Substitutions in a minibinder against the dethiobiotin synthetase BioD

A phenylalanine on a surface helix sat in the middle of the site examined on ATP-dependent dethiobiotin synthetase BioD from Marinobacter nauticus, with arginines to either side. The starting binder was a helical minibinder of 69 residues. All structures and binding effects described here were computed, and none was measured.

Target sequence: MAKHTFFVTGTDTGVGKTIVSAAILEAAKAAGKRTLAMKPIASGCDQTPEGLRNEDALMLQAAITEKLPYDTINPIALEPAIAPHVAAQQAGKQVTAQRIVGFCRGMQIRPADLLLIEGAGGWRVPLNDRETYAAVPGELKLPVILVVPLQLGCINHAMLSAEAIRADGLVVAGWVGNHPEEQVMSCEQDTLNYLSTHLGAPCLGVLPWLENTDTAEMPAILSRYLNITPLIEN

Starting binder sequence: DDELKEIIEDFLQQLRDLLEEMEAIKKAGGADAEEEMFEVVDKILILVFKFFDKYDKWEAKQKKKRKQQ

Predicted starting complex, target first:
């Protein structure tokens, strides 16, 4: 059984959930831990000879210690780069929280120290007409890691996200500040101070923007900016 | 529905075969038994994914038939 399972969400799409997840996995690997990951539903997949492939799921696959078939990491792969529930409708596929929970429970039986389950979009992203993605960590009773892009407006989005997570009966286990773009916001330290004081969860670290770095090397480099002790020692 | 019945029966047969493979690995008790067991678990998860895909295609076909009636 996986010792620790976390759901990774963000304040929005494009905030860097995948690079943060991969950096956490590399930090755990560096600490001698066995790791697993999933991106259960992904849109914007590329056609390959082996089937549809999502860049986020491939990055997770490359970052974990265990060798997993791609389809166990990303069972619901959708080609168009649009909202997951719309992409599912266009493909005639039913996406439900129960199906995703089933795939996640299947992964959890595997022995490991850490399993990260990466969401899509933000906390309230629709899966279908009746459910948001939040239902998955809700059913699994997972602690949540919140990815916050350090940019104008992020305090509001982070506070609303944390409020929604807690309203669903879950805990925010930690948050990671990320720089998804090269531009650094004005008064970033004031923003970090506010989030550290008011989110009610530990800051696991702040990932810098990396220049002139091979994408394959970025997770290992960024892992050095994280303290994952709160995730793996309890 | 005969088509749905075939989809379900094929899924159950393949699942039964994989469960028998797990039992054989347990009885053999080889040095690689744990790794072999999780390879079968991976196959079961993939089988479930493929079943859902077939079921969704069948259900979409039924919805189209209802609209035409």
């Amino acid at each position: 059984m996986a010792k620790h399972t976390f759901f990774v969400t963000g304040t929005d799409t494009g905030v860097g959930k995948t690079i943060v997840s991969a950096a956490i996995l590399e930090a755990a690997k560096a600490a001698g831990k066995r790791t697993l990951a999933m991106k259960p539903i992904a849109s914007g997949c590329d056609q390959t000879p082996e089937g549809l492939r999502n860049e986020d799921a491939l990055m997770l696959q490359a970052a974990i210690t265990e060798k997993l078939p791609y389809d166990t990491i990303n069972p619901i792969a959708l080609e168009p780069a649009i909202a997951p529930h719309v992409a599912a409708q266009q493909a005639g596929k039913q996406v439900t929280a129960q199906r995703i929970v089933g795939f996640c429970r299947g992964m959890q039986i595997r022995p490991a120290d850490l399993l990260l389950i990466e969401g899509a979009g933000g906390w309230r992203v629709p899966l279908n007409d009746r459910e948001t993605y939040a239902a998955v960590p809700g059913e699994l009773k997972l602690p949540v890691i919140l990815v916050v892009p350090l940019q104008l407006g992020c305090i509001n989005h982070a506070m609303l996200s944390a409020e929604a997570i807690r309203a669903d009966g879950l805990v925010v286990a930690g948050w990671v500040g990320n720089h998804p773009e090269e531009q650094v916001m004005s008064c970033e330290q004031d923003t970090l101070n506010y989030l550290s004081t008011h989110l009610g969860a530990p800051c696991l670290g702040v990932l810098p923007w990396l220049e002139n770095t091979d994408t394959a090397e970025m997770p290992a480099i960024l892992s050095r900016y994280l303290n994952i002790t709160p995730l793996i020692e309890n | 529905d005969d088509e749905l019945k075939e989809i379900i029966e094929d899924f159950l047969q393949q699942l039964r075969d994989l469960l028998e493979e797990m039992e054989a690995i347990k009885k053999a008790g080889g040095a690689d038994a744990e790794e072999e067991m999780f390879e079968v678990v991976d196959k079961i998860l993939i089988l479930v994914f493929k079943f859902f895909d077939k079921y969704d295609k069948w259900e979409a076909k039924q919805k189209k038939k209802r609209k035409q009636q």

That phenylalanine was the target's F103, and the binder met it with V48, F49 and F52 of helix 2. Nearby, binder L45 lay against target G106, and binder I46 against target D71. Toward one end of the site, the binder's F38 and D42 contacted the target's R110. At the other, binder D56 formed a salt bridge with target R99, and binder E59 hydrogen-bonded to target Q94. Each mutant was made from, and compared with, the best design so far, called the template. All substitutions were in the binder.

L45F, in helix 2, was slightly inferior to the starting design by the score. Where the leucine had rested on target G106, the phenylalanine also reached the target's T72, F103 and M107. The wider contact did not explain the small decline, and the starting design remained the template.

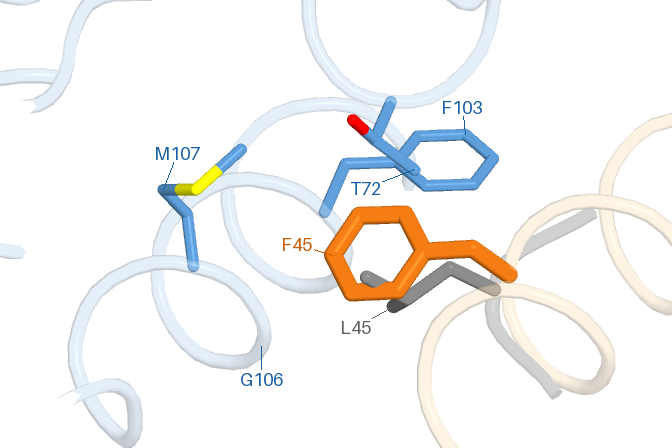
L45F is shown with the old side chain in gray, the new one in orange, and target residues T72, F103, G106 and M107 in blue. Here and below, any dashes link polar atoms that lie close in one sampled model; some don't hold up in repeat predictions, and the text doesn't count them.

F38N, earlier in the same helix, was predicted to boost binding greatly. The phenylalanine had lain across target I109, R110 and P111, whereas the smaller, polar asparagine kept only R110. Its neighbors gained contacts: binder E34 formed a salt bridge with target R34 and leaned on P111, and binder V41 met R110. Binder D42 lost touch with target T72, and binder D56 lost a hydrogen bond to target Q94. The bulky ring may have kept this end of the helix from settling against the target's loops. This mutant became the template.

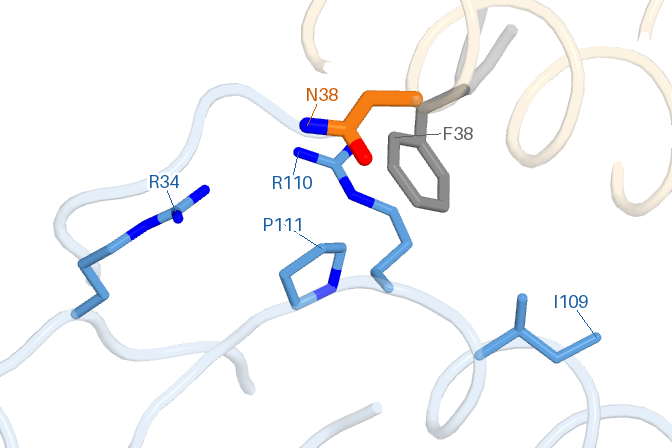
F38N is shown with target residues R34, I109, R110 and P111.

The combination N38D + D42N + L45Q + I46H was far inferior by the score. The mutant could not be placed reliably on the target, so its contacts were unknown. In the template, binder D42 had paired with target R110, and binder N38 had touched the same arginine. Binder L45 had covered target T72, F103, G106 and M107, while binder I46 had met target D71 and T72. Removing a salt bridge while making two hydrophobic side chains polar probably cost too much, although no single substitution could be blamed. None was kept.

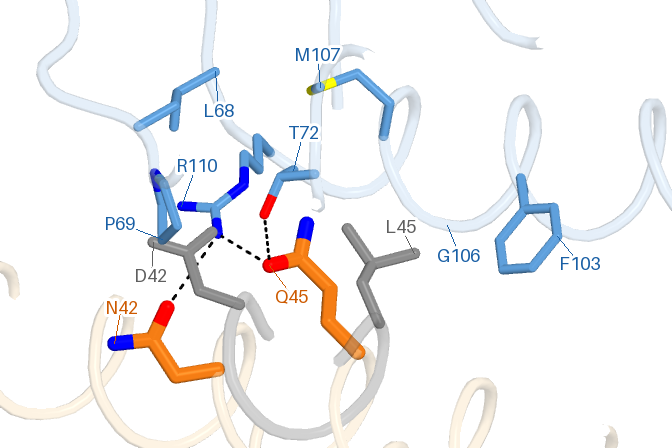
L45Q and D42N are shown with target residues including P69, T72, F103, G106, M107 and R110.

With L45F + F49I + D53N + K64A, the design was superior to the template by the score. The ring at position 45 kept the leucine's partners and added target P75. One turn along the helix, isoleucine touched the same target residues as the phenylalanine it replaced: D71, P75 and F103. Position 53 only grazed target K93 before and after, and position 64 had no lasting contact. Binder V41 drew back from target R110, and binder I46 from target T72.

L45F alone had been slightly unfavorable in the starting design, so a smaller residue at 49 may have made room for the ring. That pairing was never isolated, however, and the template had also acquired N38 in the meantime. All four substitutions were carried forward.

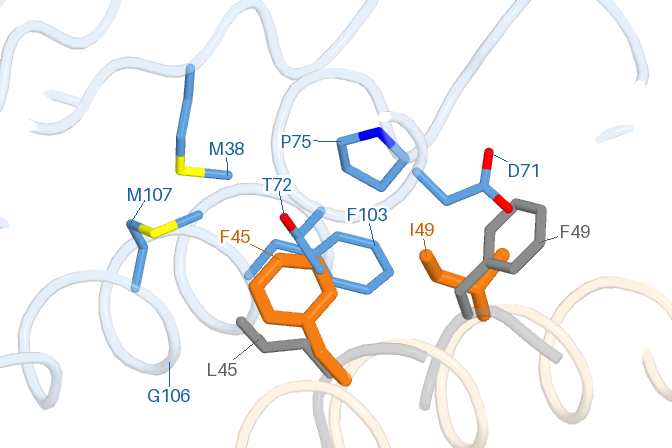
L45F and F49I are shown with target residues M38, D71, T72, P75, F103, G106 and M107.

F51L left predicted binding essentially unchanged. Although the position lay in helix 2, neither side chain engaged the target consistently. Binder V48 lost its contact with target F103 at no evident cost. The template kept F51.

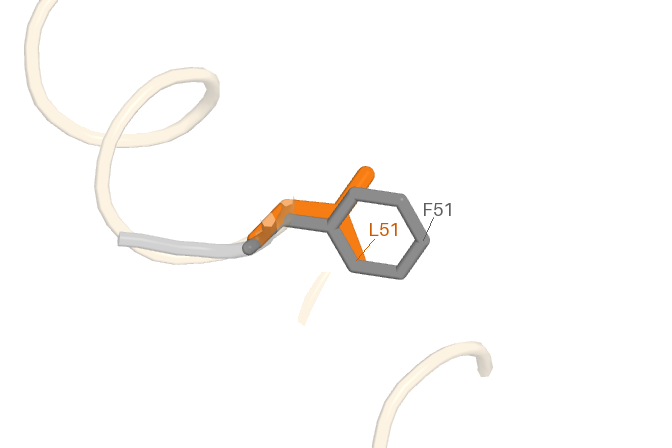
F51L is shown, with no target residue near enough to be drawn.

A slight boost in binding was predicted for V41L. The valine had only brushed target G106, I109 and R110, while the longer leucine settled against I109 and R110. Its reach plausibly added some nonpolar contact, which the carbon chain of an arginine can supply as well as an isoleucine. Losses elsewhere may have offset part of the gain, as the binder's N38, F45 and I46 eased away from the target's R110, M107 and P69, respectively. The mutant became the template.

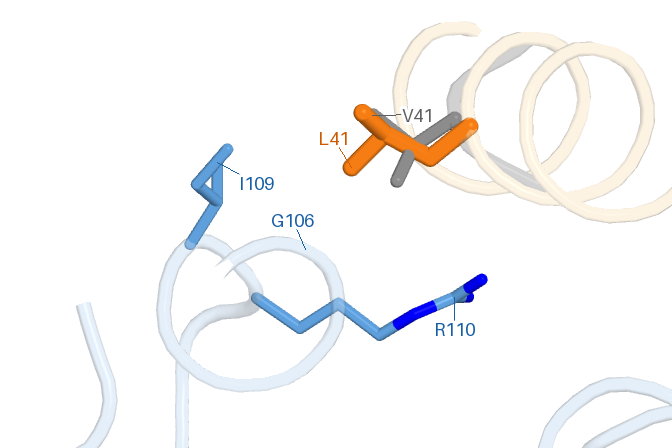
V41L is shown with target residues G106, I109 and R110.

D56E, farther along helix 2, was predicted to diminish binding. The aspartate had nestled against target K93 and Q94, hydrogen-bonded to both the backbone and the side chain of Q94, and paired with R99. Glutamate kept the backbone bond and the R99 salt bridge and added a bridge to K93, but gave up the other Q94 contacts. Binder N53 gained a hydrogen bond to K93, and binder F45 traded target P75 for M107. Despite the new polar contacts, the extra methylene group apparently made a poorer fit, and D56 stayed.

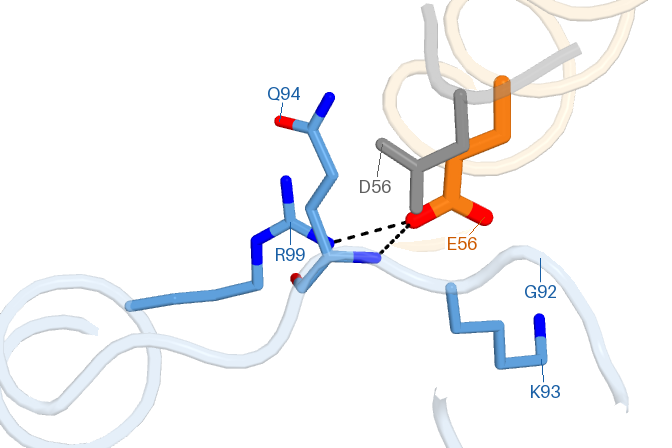
D56E is shown with target residues G92, K93, Q94 and R99.

The I49E mutant was far inferior by the score. Isoleucine's contacts with target D71, P75 and F103 disappeared, and the new carboxylate lay close to the negative charge of D71. Binder E34 also came near a like charge, target E66, and binder F45 again shifted from P75 to M107. Lost hydrophobic contact together with charge repulsion was the likely cause. The substitution was dropped.

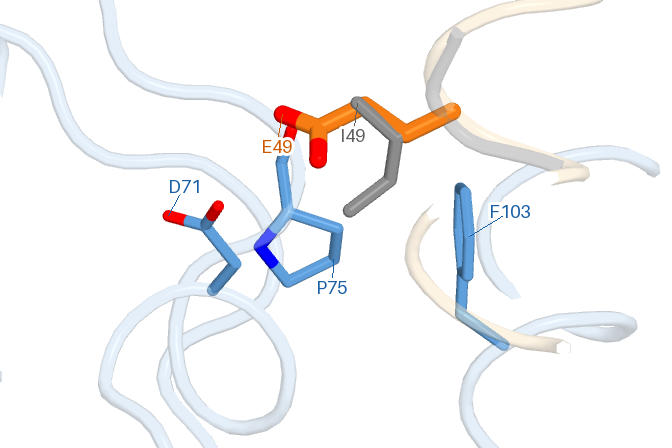
I49E is shown with target residues D71, P75 and F103.

For D56T, predicted binding was greatly diminished. The short, branched, uncharged threonine only skimmed target G92, K93 and R99, with neither the aspartate's salt bridge to R99 nor its hydrogen bonds to Q94. Binder I46 regained target P69, while binder V48 lost target F103. The missing polar network probably accounted for the decline, and the template was unchanged.

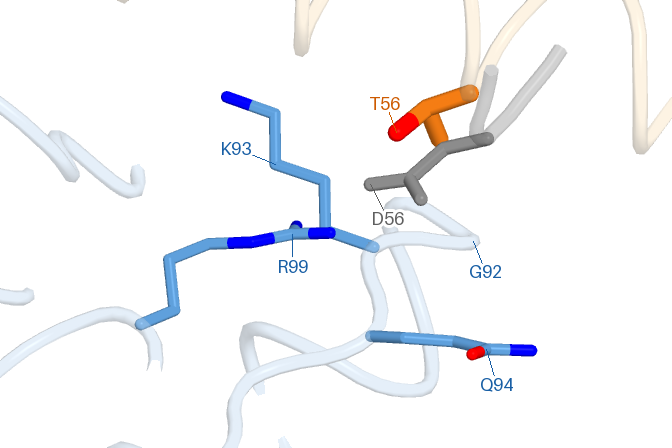
D56T is shown with target residues G92, K93, Q94 and R99.

D56Q came out far inferior to the template by the score. Glutamine still lay against target K93 and bonded to the backbone of Q94, but lacked the other Q94 contacts and the salt bridge with R99. Binder V48 also left target F103. Because the similarly sized glutamate had done less harm, the negative charge appeared to matter in its own right. The aspartate was retained.

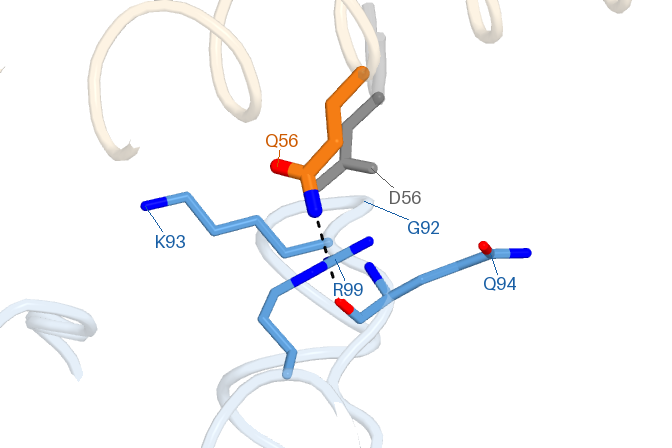
D56Q is shown with target residues G92, K93, Q94 and R99.

D2E + E23A + L41G + E59Y was about level with the template by the score. Positions 2 and 23, in helix 1, had no persistent contact with the target in either form. Glycine at 41 gave up the leucine's contacts with target I109 and R110, though binder N38 returned to R110. Tyrosine at 59 rested against target Q94 in place of the glutamate's hydrogen bond. The effects may each have been small or may have canceled out, and none of these substitutions was adopted.

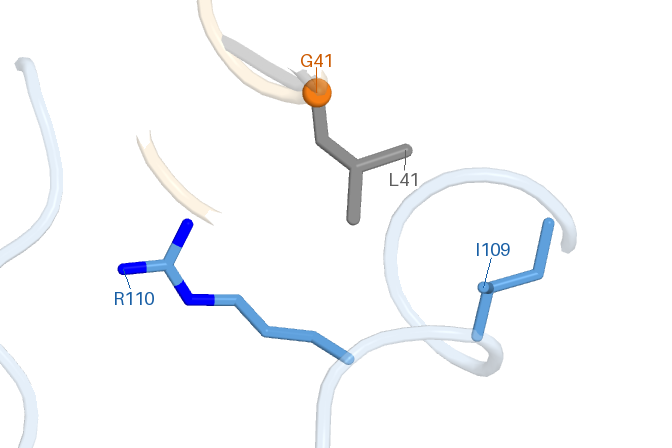
L41G is shown with target residues I109 and R110.

Y55H made no appreciable difference to predicted binding. Both rings sat at the margin of the interface, in glancing contact with target Q94 and R99. Binder F45 exchanged target P75 for M107, binder I46 gained target D71, binder E34 approached the like-charged target E66, and binder D56 lost its bond to the Q94 side chain. These shifts had no clear net effect, and Y55 stayed.

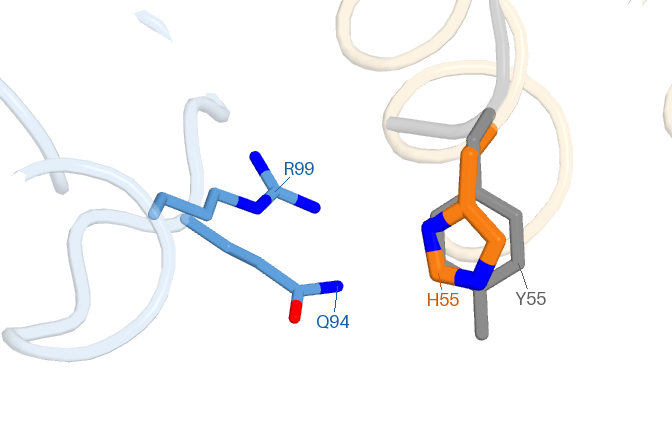
Y55H is shown with target residues Q94 and R99.

D56S was predicted to diminish binding sharply. Serine made only faint contact with target R99, and the aspartate's salt bridge and its interactions with target K93 and Q94 were gone. No other contact changed, which supported the inference that the loss arose at position 56 itself, where a small hydroxyl group could not stand in for a carboxylate. The mutant was set aside.

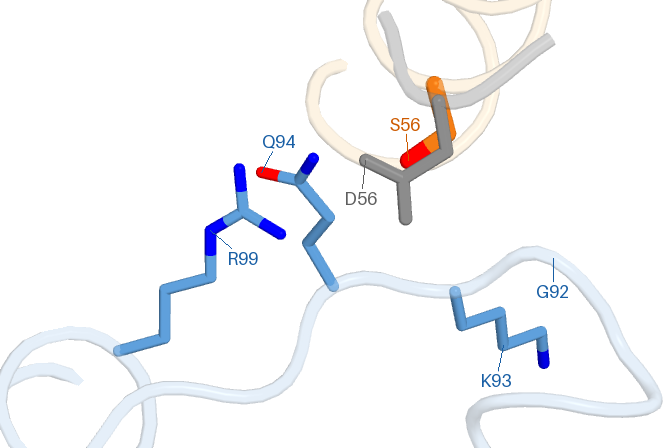
D56S is shown with target residues G92, K93, Q94 and R99.

N38Y was inferior by the score. The asparagine had only lightly touched target R110 and P111 in this template, and the tyrosine pressed against both. However, binder E34 lost its salt bridge with target R34 and its contact with P111, and binder L41 lost R110. As with the original phenylalanine, an aromatic ring here seemed to make its own contacts at its neighbors' expense. N38 was kept.

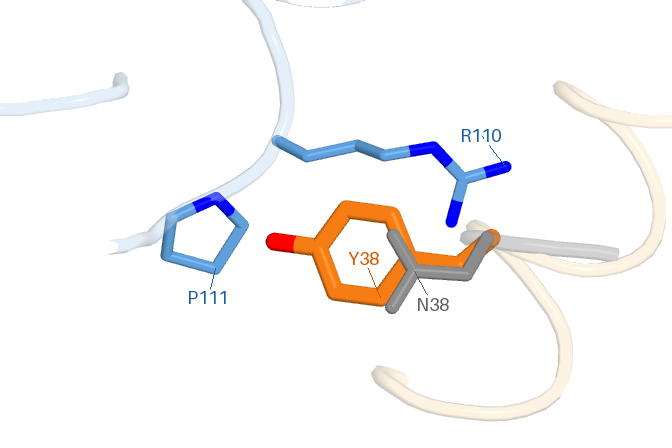
N38Y is shown with target residues R110 and P111.

The best design overall was the template reached with V41L, which carried F38N + V41L + L45F + F49I + D53N + K64A. It was far superior to the starting design by the score, and its interface was predicted with confidence.

Final binder sequence: DDELKEIIEDFLQQLRDLLEEMEAIKKAGGADAEEEMNEVLDKIFILVIKFFNKYDKWEAKQKAKRKQQ

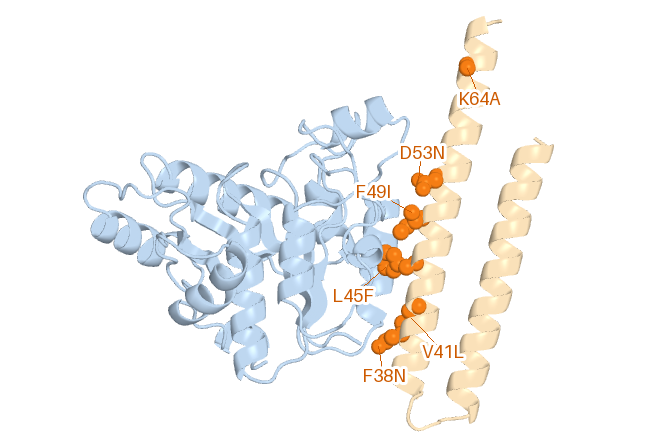
The whole final complex is shown with the target in pale blue, the binder in pale orange, and the side chains that differ from the start as orange spheres.

The predictions favored a binder helix with a hydrophobic middle and acidic residues on either flank. In the middle, binder F45, V48, I49 and F52 gathered around target F103, with F45 and I49 also covering target P75. Phenylalanine at 45 was favored only within the set of substitutions that included isoleucine at 49. On one flank, the clearest preference was for aspartate at 56, whose charge and length appeared to suit target R99 and Q94. On the other, binder E34 and D42 paired with target R34 and R110, and the predictions favored a small, neutral asparagine at 38 and, slightly, leucine at 41. Binder positions 51 and 55 tolerated the substitutions tried. The predictions argued against an aromatic ring at 38, a negative charge at 49 beside target D71, a longer or uncharged residue at 56, and the combined polar substitutions at 38, 42, 45 and 46.